Engineer: What is the target, and where is the site?

Analyst: It is a DUF1439 domain-containing protein from Oxalobacteraceae. The site is mostly strands, with neighbouring loops and a few helical residues.

Engineer: Here is the target sequence: MTNPRRAVLARLGKALALPLFAAAMLTSCANMVGPRDVELPLEKLQKSLDKRFPLQHRALGVFEIQLSNPQLNTLLDNDRIALSTDLNVAPILTRQSWNGKLALSGRLVVDRQRNAVFLSDAQVDRFAIDGVGEGQQRQIAAAANVLVDKLLRDVPIYSLRPDELRYAGVQFTPTTIRTTPTALVVRVEPVK

The starting nanobody, numbered sequentially along its chain, is: DVQLQESGGGLVQAGGSLRLSCAASGSIDNINAVGWWRQAPGKEREFVARIINFVIEDLADSVKGRFTISIDSAENTLALQMNRLKPEDTAVYYCFARSSGAYWGQGTQVTVSS

Predicted complex (target, then binder):
């Protein structure tokens, strides 16, 4: 709480001194607000991710591949995340379709320009499609890798909202990420 | 709907071993994580161990090197082998499965006496 009588004394000061005090106060306020953690429960991440599915890709001019029903799990080891999806594959020229599962895991990276968290360095943990021959399965797997690359490039795990990046009048930017068994914790730091 | 049933709890002396089992039934096709959590009296439920995407094992630091988690796919059962048990491992152990939602077993008591 500022003392009202000290505010009166400041008004009696010279005009040159007033701008210096105002600049010092603004700098002091910014320095008083340090790094913060934004906790994102897994269910919140899941709801955000659901909005970006289904994802579709026409592979090799012969198959249409769709990923749907994403399910997220955090991993404690090396601050990673796992994603599993339903997979549907339909040849373009036939009425046939096949269903399968695609599961992948990777580490999390912060994109500071988009204020969003992405999956990076993903590996495929499970790829299973019922009712296809080995030659078709290899072709579908190759096409699925293209869709995984699109997912990694274009689909954030979570986009931080403006109210998650503002506190006490100070703007924040995401810097680092860690995982818990039930949540993602994003470290945010004041922007200067 | 997924139903989980634990078994194998009991009383054991410190340094001993115990094996918990969890049988899963119902609509298990979309399960992507299975594991164990525990709750000691007066404490919050805490993570113990899990398998994610059927291949990734994830264990709490307090149990690494002592507990082993595994899946028997032929019997649709999840197992927790607990070795070198300590009195602080005393808790109700809950089987857990995750798909779009979370499913919990009823729990099984593990008591480790000194």
């Amino acid at each position: 709480m500022t003392n009202p009588r000290r505010a009166v004394l400041a008004r009696l000061g010279k005009a040159l001194a007033l701008p210096l005090f105002a600049a010092a106060m603004l700098t002091s306020c910014a320095n008083m607000v340090g790094p913060r953690d934004v906790e994102l429960p897994l269910e919140k991440l899941q709801k955000s991710l659901d909005k970006r599915f289904p994802l579709q890709h026409r592979a090799l001019g012969v198959f249409e591949i769709q990923l749907s029903n994403p399910q997220l799990n955090t991993l404690l080891d090396n601050d990673r995340i796992a994603l599993s999806t339903d997979l549907n594959v339909a040849p373009i020229l036939t009425r046939q379709s096949w269903n399968g599962k695609l599961a992948l895991s990777g580490r999390l990276v912060v994109d500071r320009q988009r204020n969003a968290v992405f999956l990076s360095d993903a590996q495929v943990d499970r790829f299973a499609i019922d009712g296809v021959g080995e030659g078709q399965q290899r072709q579908i797997a190759a096409a699925a890798n293209v869709l995984v690359d699109k997912l990694l490039r274009d689909v954030p795990i979570y986009s931080l909202r403006p109210d998650e990046l503002r506190y006490a009048g100070v703007q924040f930017t995401p810097t680092t990420i860690r995982t818990t068994p039930t949540a993602l914790v994003v470290r945010v730091e004041p922007v200067k | 709907d997924v139903q989980l049933q634990e078994s194998g709890g009991g009383l054991v002396q410190a340094g001993g071993s115990l094996r918990l089992s969890c049988a899963a039934s119902g609509s298990i096709d979309n399960i992507n994580a299975v594991g164990w959590w525990r709750q000691a009296p007066g404490k919050e439920r805490e993570f113990v161990a899990r398998i994610i995407n059927f291949v990734i094992e994830d264990l709490a630091d307090s149990v690494k090197g002592r507990f082993t988690i595994s899946i028997d796919s032929a019997e649709n059962t999840l197992a927790l082998q607990m070795n070198r048990l300590k009195p602080e491992d005393t808790a109700v152990y809950y089987c857990f499965a995750r798909s779009s939602g979370a499913y919990w077993g009823q729990g099984t008591q593990v008591t480790v006496s000194s």

How are designs judged?

Analyst: Structures and outcomes are all computed, so each verdict reflects a predicted interface score rather than a measured affinity.

Engineer: What does Asn30→Gly/Arg50→Leu do?

Analyst: It is far inferior by the score, with no reliable pose. In the start, CDR1's Asn30 hydrogen-bonds to target Lys101, and CDR2's Arg50 to the backbone of target Thr74 and Pro181. Neither new side chain can do that, and either swap could be responsible.

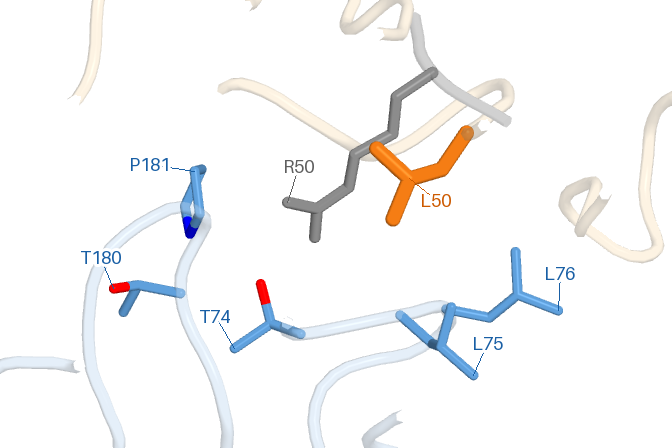
Arg50→Leu near target Thr74 and Pro181, with the old side chain gray, the new one orange and target residues blue. Here and below, any dashes link polar atoms that lie close in one sampled model; the discussion ignores those that don't recur across predictions.

Engineer: And Ile52→Arg/Asn53→Ile in CDR2?

Analyst: This too scores far below the start, and its placement is uncertain. Ile52 packs against target Asn73 and Leu75, while Asn53 touches target Ala103 and hydrogen-bonds to Asp125. A long, charged arginine may fit poorly, and isoleucine lacks a polar group, but their effects cannot be separated.

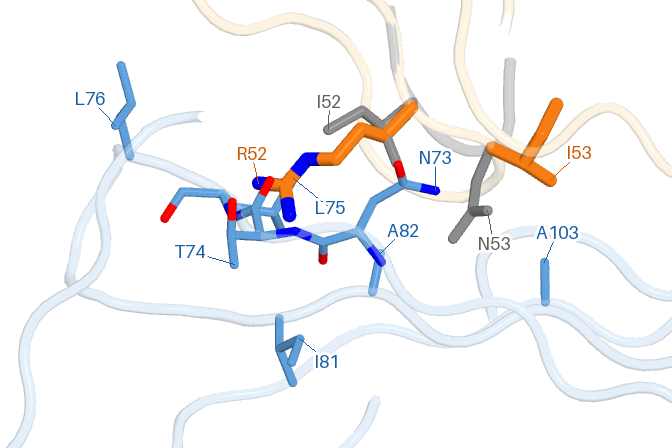
Ile52→Arg/Asn53→Ile laid onto the earlier pose, near target Asn73, Leu75 and Ala103.

Engineer: What about Phe54→Val alone?

Analyst: The design is far inferior, and no convincing complex emerges. This CDR2 ring lies against target Arg126. Aromatic faces suit arginine's flat, charged group, and valine may be too small to substitute.

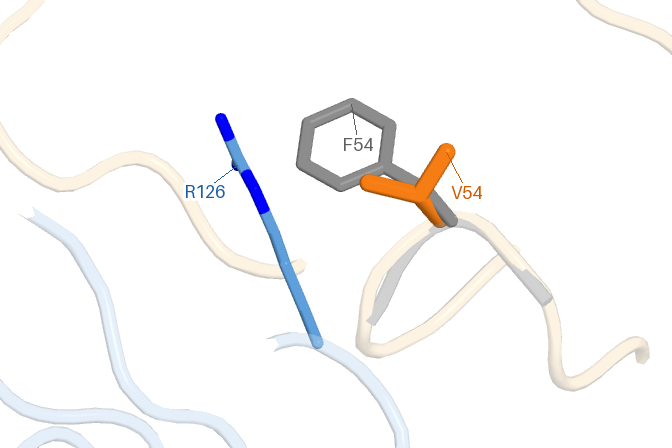
Phe54→Val beside target Arg126.

Engineer: How does Ile52→Val fare?

Analyst: It is superior by the score and becomes the current lead. Valine keeps the packing against target Asn73 and Leu75 with one carbon fewer. It may fit more comfortably, though the unchanged partners do not explain the gain.

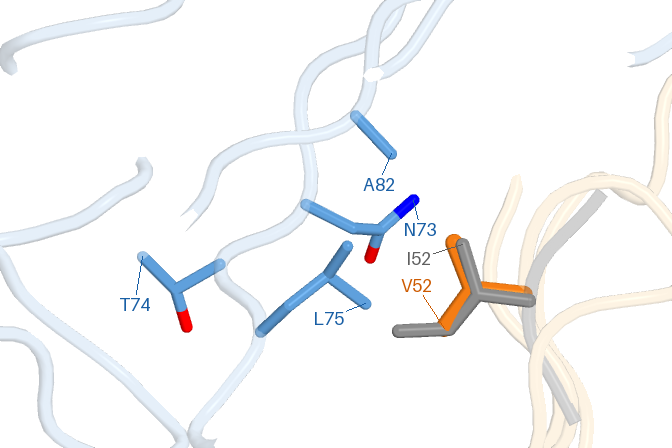
Ile52→Val beside target Asn73 and Leu75.

Engineer: Keeping Val52, what does Val55→Tyr do?

Analyst: The score falls far below the current lead's. In CDR2, valine rests on target Asp125; tyrosine adds a hydrogen bond to it and packs on Ala103. However, binder Asn53 loses its bonds to target Asp125 and the Leu104 backbone, and binder Asn30 loses target Lys101. The larger ring may displace its neighbours.

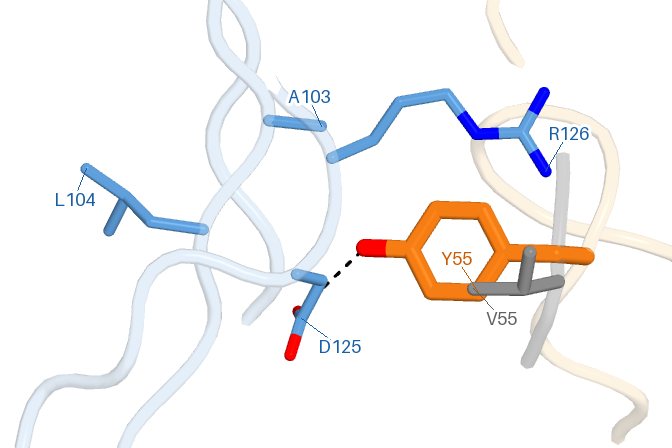
Val55→Tyr near target Ala103 and Asp125.

Engineer: And Ala33→Arg in CDR1?

Analyst: That design is much inferior. Alanine only grazes target Asn73, whereas arginine hydrogen-bonds to it. Yet framework Trp37 leaves target Pro181 and Thr182, and binder Asn30 loses its bond to target Lys101. The added bulk seems to shift the nanobody.

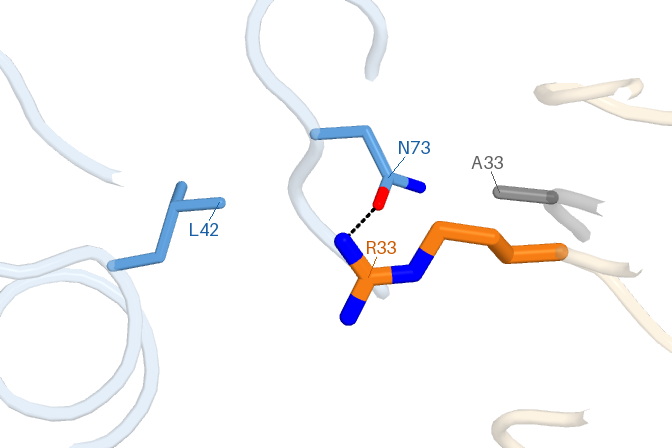
Ala33→Arg near target Leu42 and Asn73.

Engineer: What happens with Phe54→Glu/Arg98→Tyr?

Analyst: It is far inferior by the score and has no dependable pose. The ring against target Arg126 is gone. So is CDR3's arginine, which packs on target Leu42 and hydrogen-bonds to Asn73 and the Leu72 backbone. Glutamate could in principle pair with target Arg126, but the combination shows no benefit.

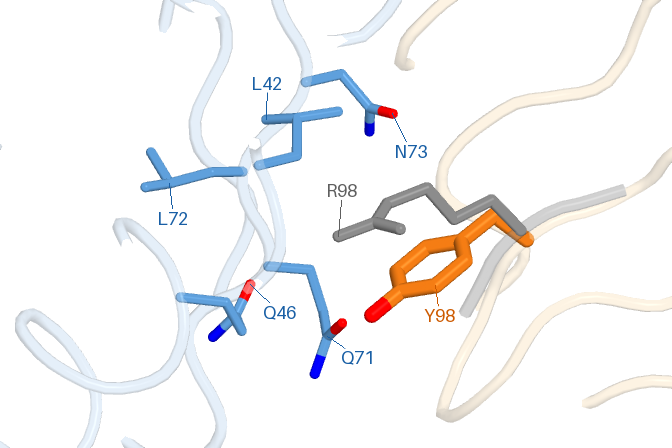
Arg98→Tyr laid onto the earlier pose, near target Leu42, Leu72 and Asn73.

Engineer: And Arg98→His by itself?

Analyst: Again the result is far inferior. Histidine keeps the hydrogen bond to target Asn73 but loses Leu42 and the Leu72 backbone. It probably lacks the reach to serve all three.

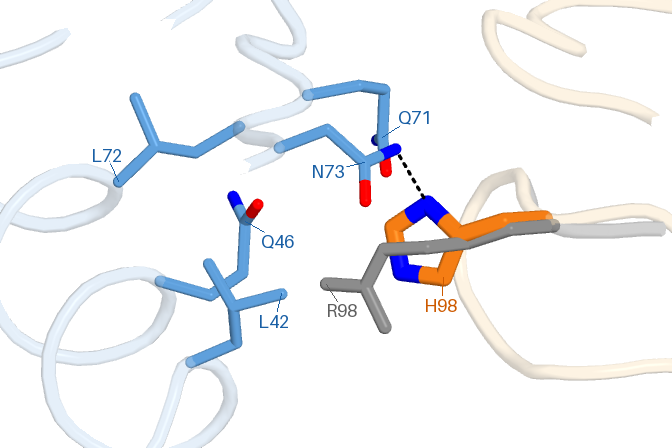
Arg98→His near target Leu42, Leu72 and Asn73.

Engineer: How about Arg50→Val/Ser99→Thr?

Analyst: By the score it trails the current lead by a wide margin, with no trustworthy pose. Valine cannot replace arginine's hydrogen bonds to target Thr74 and Pro181. CDR3's Ser99 only brushes target Gln71, so position 50 is the likelier cause, though this pair cannot prove it.

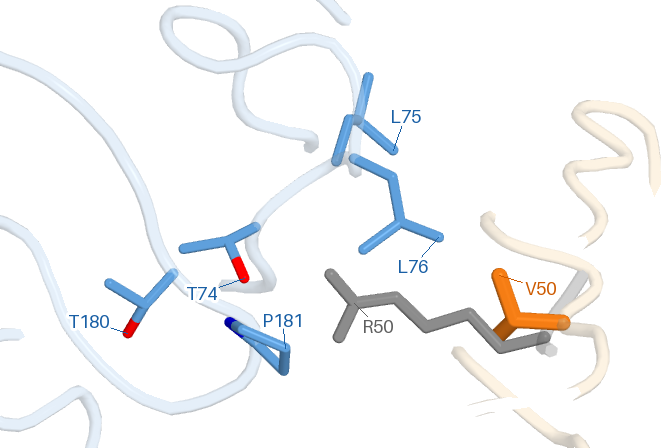
Arg50→Val near target Thr74 and Pro181.

Engineer: What does Arg50→Lys give?

Analyst: It is about level, so the current lead stays. Lysine keeps the bond to the target's Thr74 backbone and adds one to Asn73, while giving up Pro181. Some contacts elsewhere go, including binder Phe54 on target Arg126. A long, positive hydrogen-bond donor appears sufficient here.

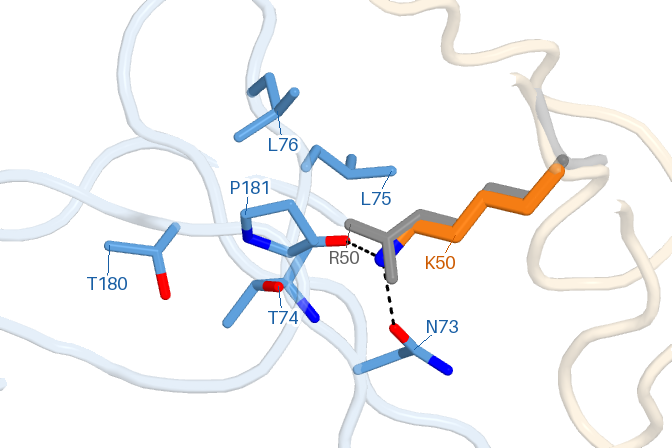
Arg50→Lys near target Asn73, Thr74 and Pro181.

Engineer: And Asn32→Ser/Ser100→Lys?

Analyst: This design is superior by the score, and both swaps join Val52 in the current lead. In CDR1, Ser32 keeps the hydrogen bond to target Asn73 and trades one to Ser84 for one to Gln71. In CDR3, Lys100 retains its backbone bond to target Gln71 and adds packing there, a bond to the Pro70 backbone and a salt bridge with Asp50. These gains may outweigh binder Asn53 losing its hydrogen bonds and Phe54 leaving target Arg126, but neither swap can be credited alone.

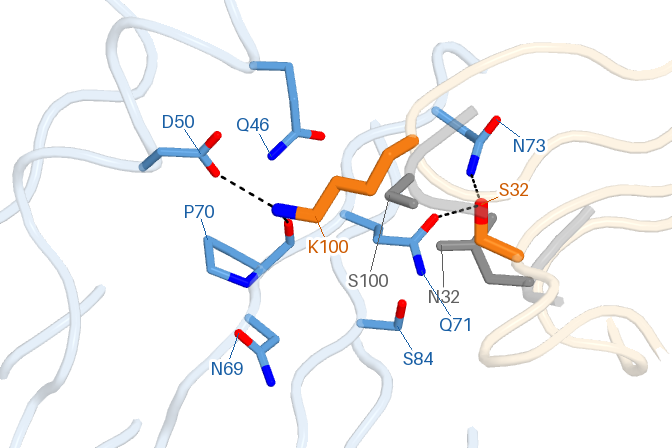
Asn32→Ser/Ser100→Lys near target Asp50, Pro70, Gln71 and Asn73.

Engineer: From there, what does Arg98→Leu do?

Analyst: It makes the design far inferior. Leucine scarcely reaches target Asn73 and loses Leu42 and Leu72, while binder Asn30 and Lys100 lose their backbone bonds to target Gln71. As with histidine, the missing length and polar tip offer a plausible reason.

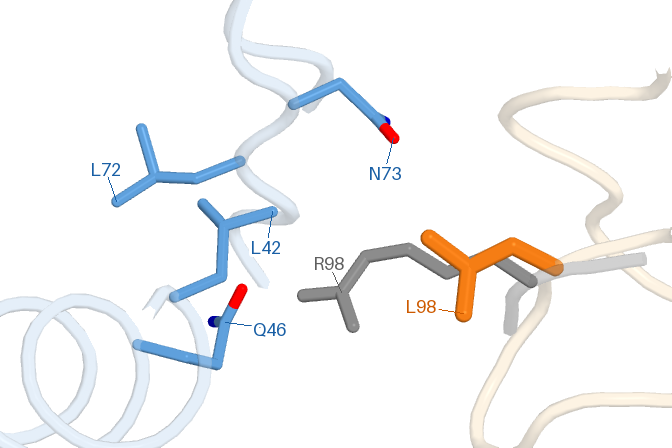
Arg98→Leu near target Leu42, Leu72 and Asn73.

Engineer: What about Arg50→Tyr/Val55→Phe?

Analyst: The pair is far inferior by the score, and the pose is unresolved. Rings replace both the arginine bonded to target Thr74 and Pro181 and the small valine on target Asp125. Either could be at fault, given the earlier results at these positions.

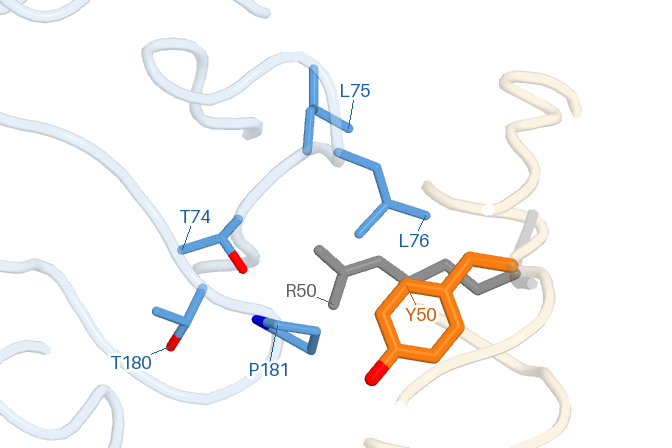
Arg50→Tyr near target Thr74 and Pro181.

Engineer: And Asp58→Leu in CDR2?

Analyst: It falls far short of the current lead. Leucine still packs on target Leu75 and Leu76, but the hydrogen bond to the Leu76 backbone disappears, as does binder Ile56's contact with target Asp125. Even among leucines, a polar group seems valuable when target backbone is available to bond.

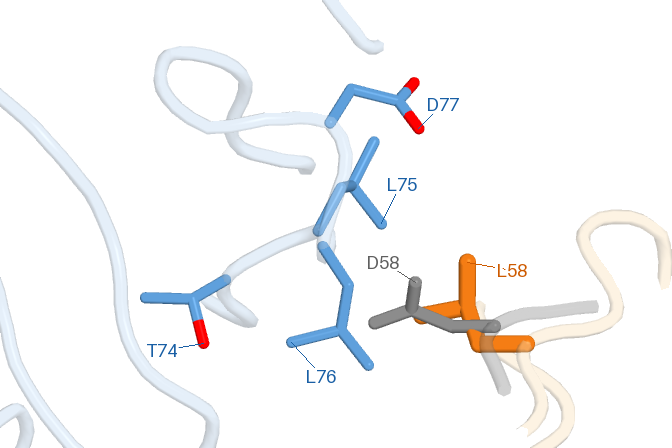
Asp58→Leu beside target Leu75 and Leu76.

Engineer: How does Asn30→Gln/Ser99→Glu compare?

Analyst: The score is essentially unchanged, and neither swap is kept. Position 30 loses its bonds to target Gln71 and Lys101, and binder Ser32 loses target Gln71 and Asn73. New bonds from binder Asp29's backbone to target Arg126 and from binder Asn53 to the target's Leu104 backbone may compensate. Glu99, like serine, hardly meets target Gln71.

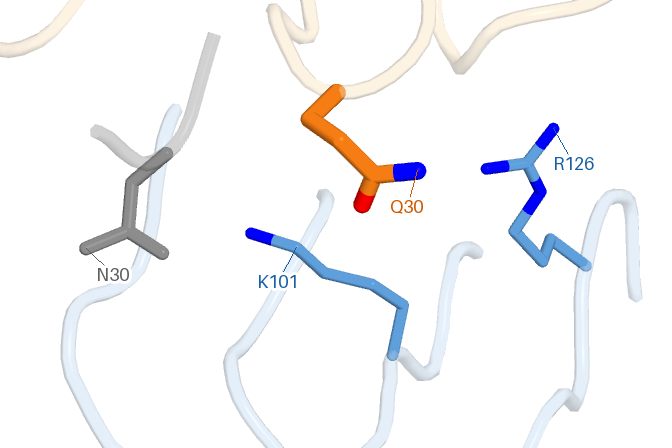
Asn30→Gln near target Lys101 and Arg126, with the old binder laid onto the new pose.

Engineer: And Ser99→Thr alone?

Analyst: It roughly ties, leaving the current lead in place. Both residues only skim target Gln71, although binder Lys100 loses its backbone bond there. This tolerance further implicates Arg50→Val in the earlier pair, albeit on a different background.

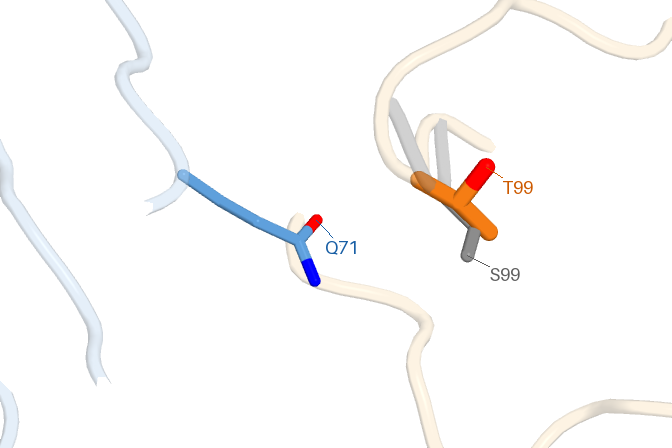
Ser99→Thr beside target Gln71.

Engineer: What does Lys100→Thr do?

Analyst: It is comparable by the score, so Lys100 stays. Threonine gives up the salt bridge with target Asp50 and the bonds to Pro70 and Gln71, and binder Arg98 loses its bond to target Asn73. The contacts do not explain why this costs so little, and it cautions against crediting the salt bridge for the earlier gain.

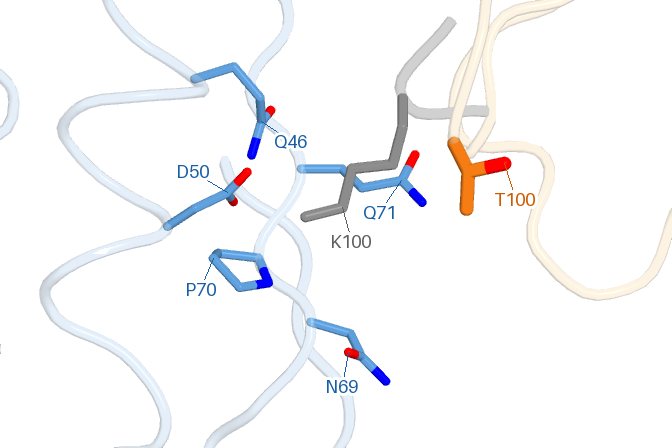
Lys100→Thr near target Asp50, Pro70 and Gln71.

Engineer: Which design is best overall?

Analyst: Asn32→Ser/Ile52→Val/Ser100→Lys is far superior to the start by the score, with a confidently predicted interface. Its sequence is: DVQLQESGGGLVQAGGSLRLSCAASGSIDNISAVGWWRQAPGKEREFVARIVNFVIEDLADSVKGRFTISIDSAENTLALQMNRLKPEDTAVYYCFARSKGAYWGQGTQVTVSS

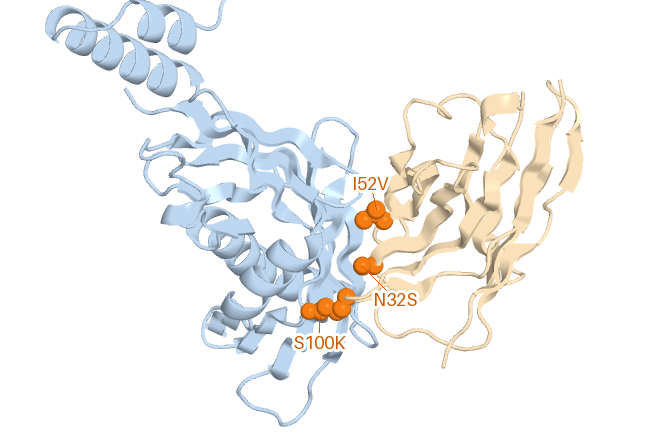
The whole final complex, with the target pale blue, the binder pale orange and side chains that differ from the start as orange spheres.

Engineer: So what does this target want from a binder?

Analyst: The predictions favor hydrogen bonds along target Gln71 to Leu76, including its backbone. On the binder, that means arginine at 98, arginine or lysine at 50, and aspartate at 58. Compact valines suit 52 and 55, while Trp37 and Phe47 pack around target Pro181, though neither is varied. Ser32 with Lys100 is favored as a pair, with latitude at 99 and 100. Phe54 is worth keeping, although its contact with target Arg126 comes and goes. The predictions disfavor bulk at 33 and 55, and hydrophobic replacements for the polar side chains at 50, 58 and 98.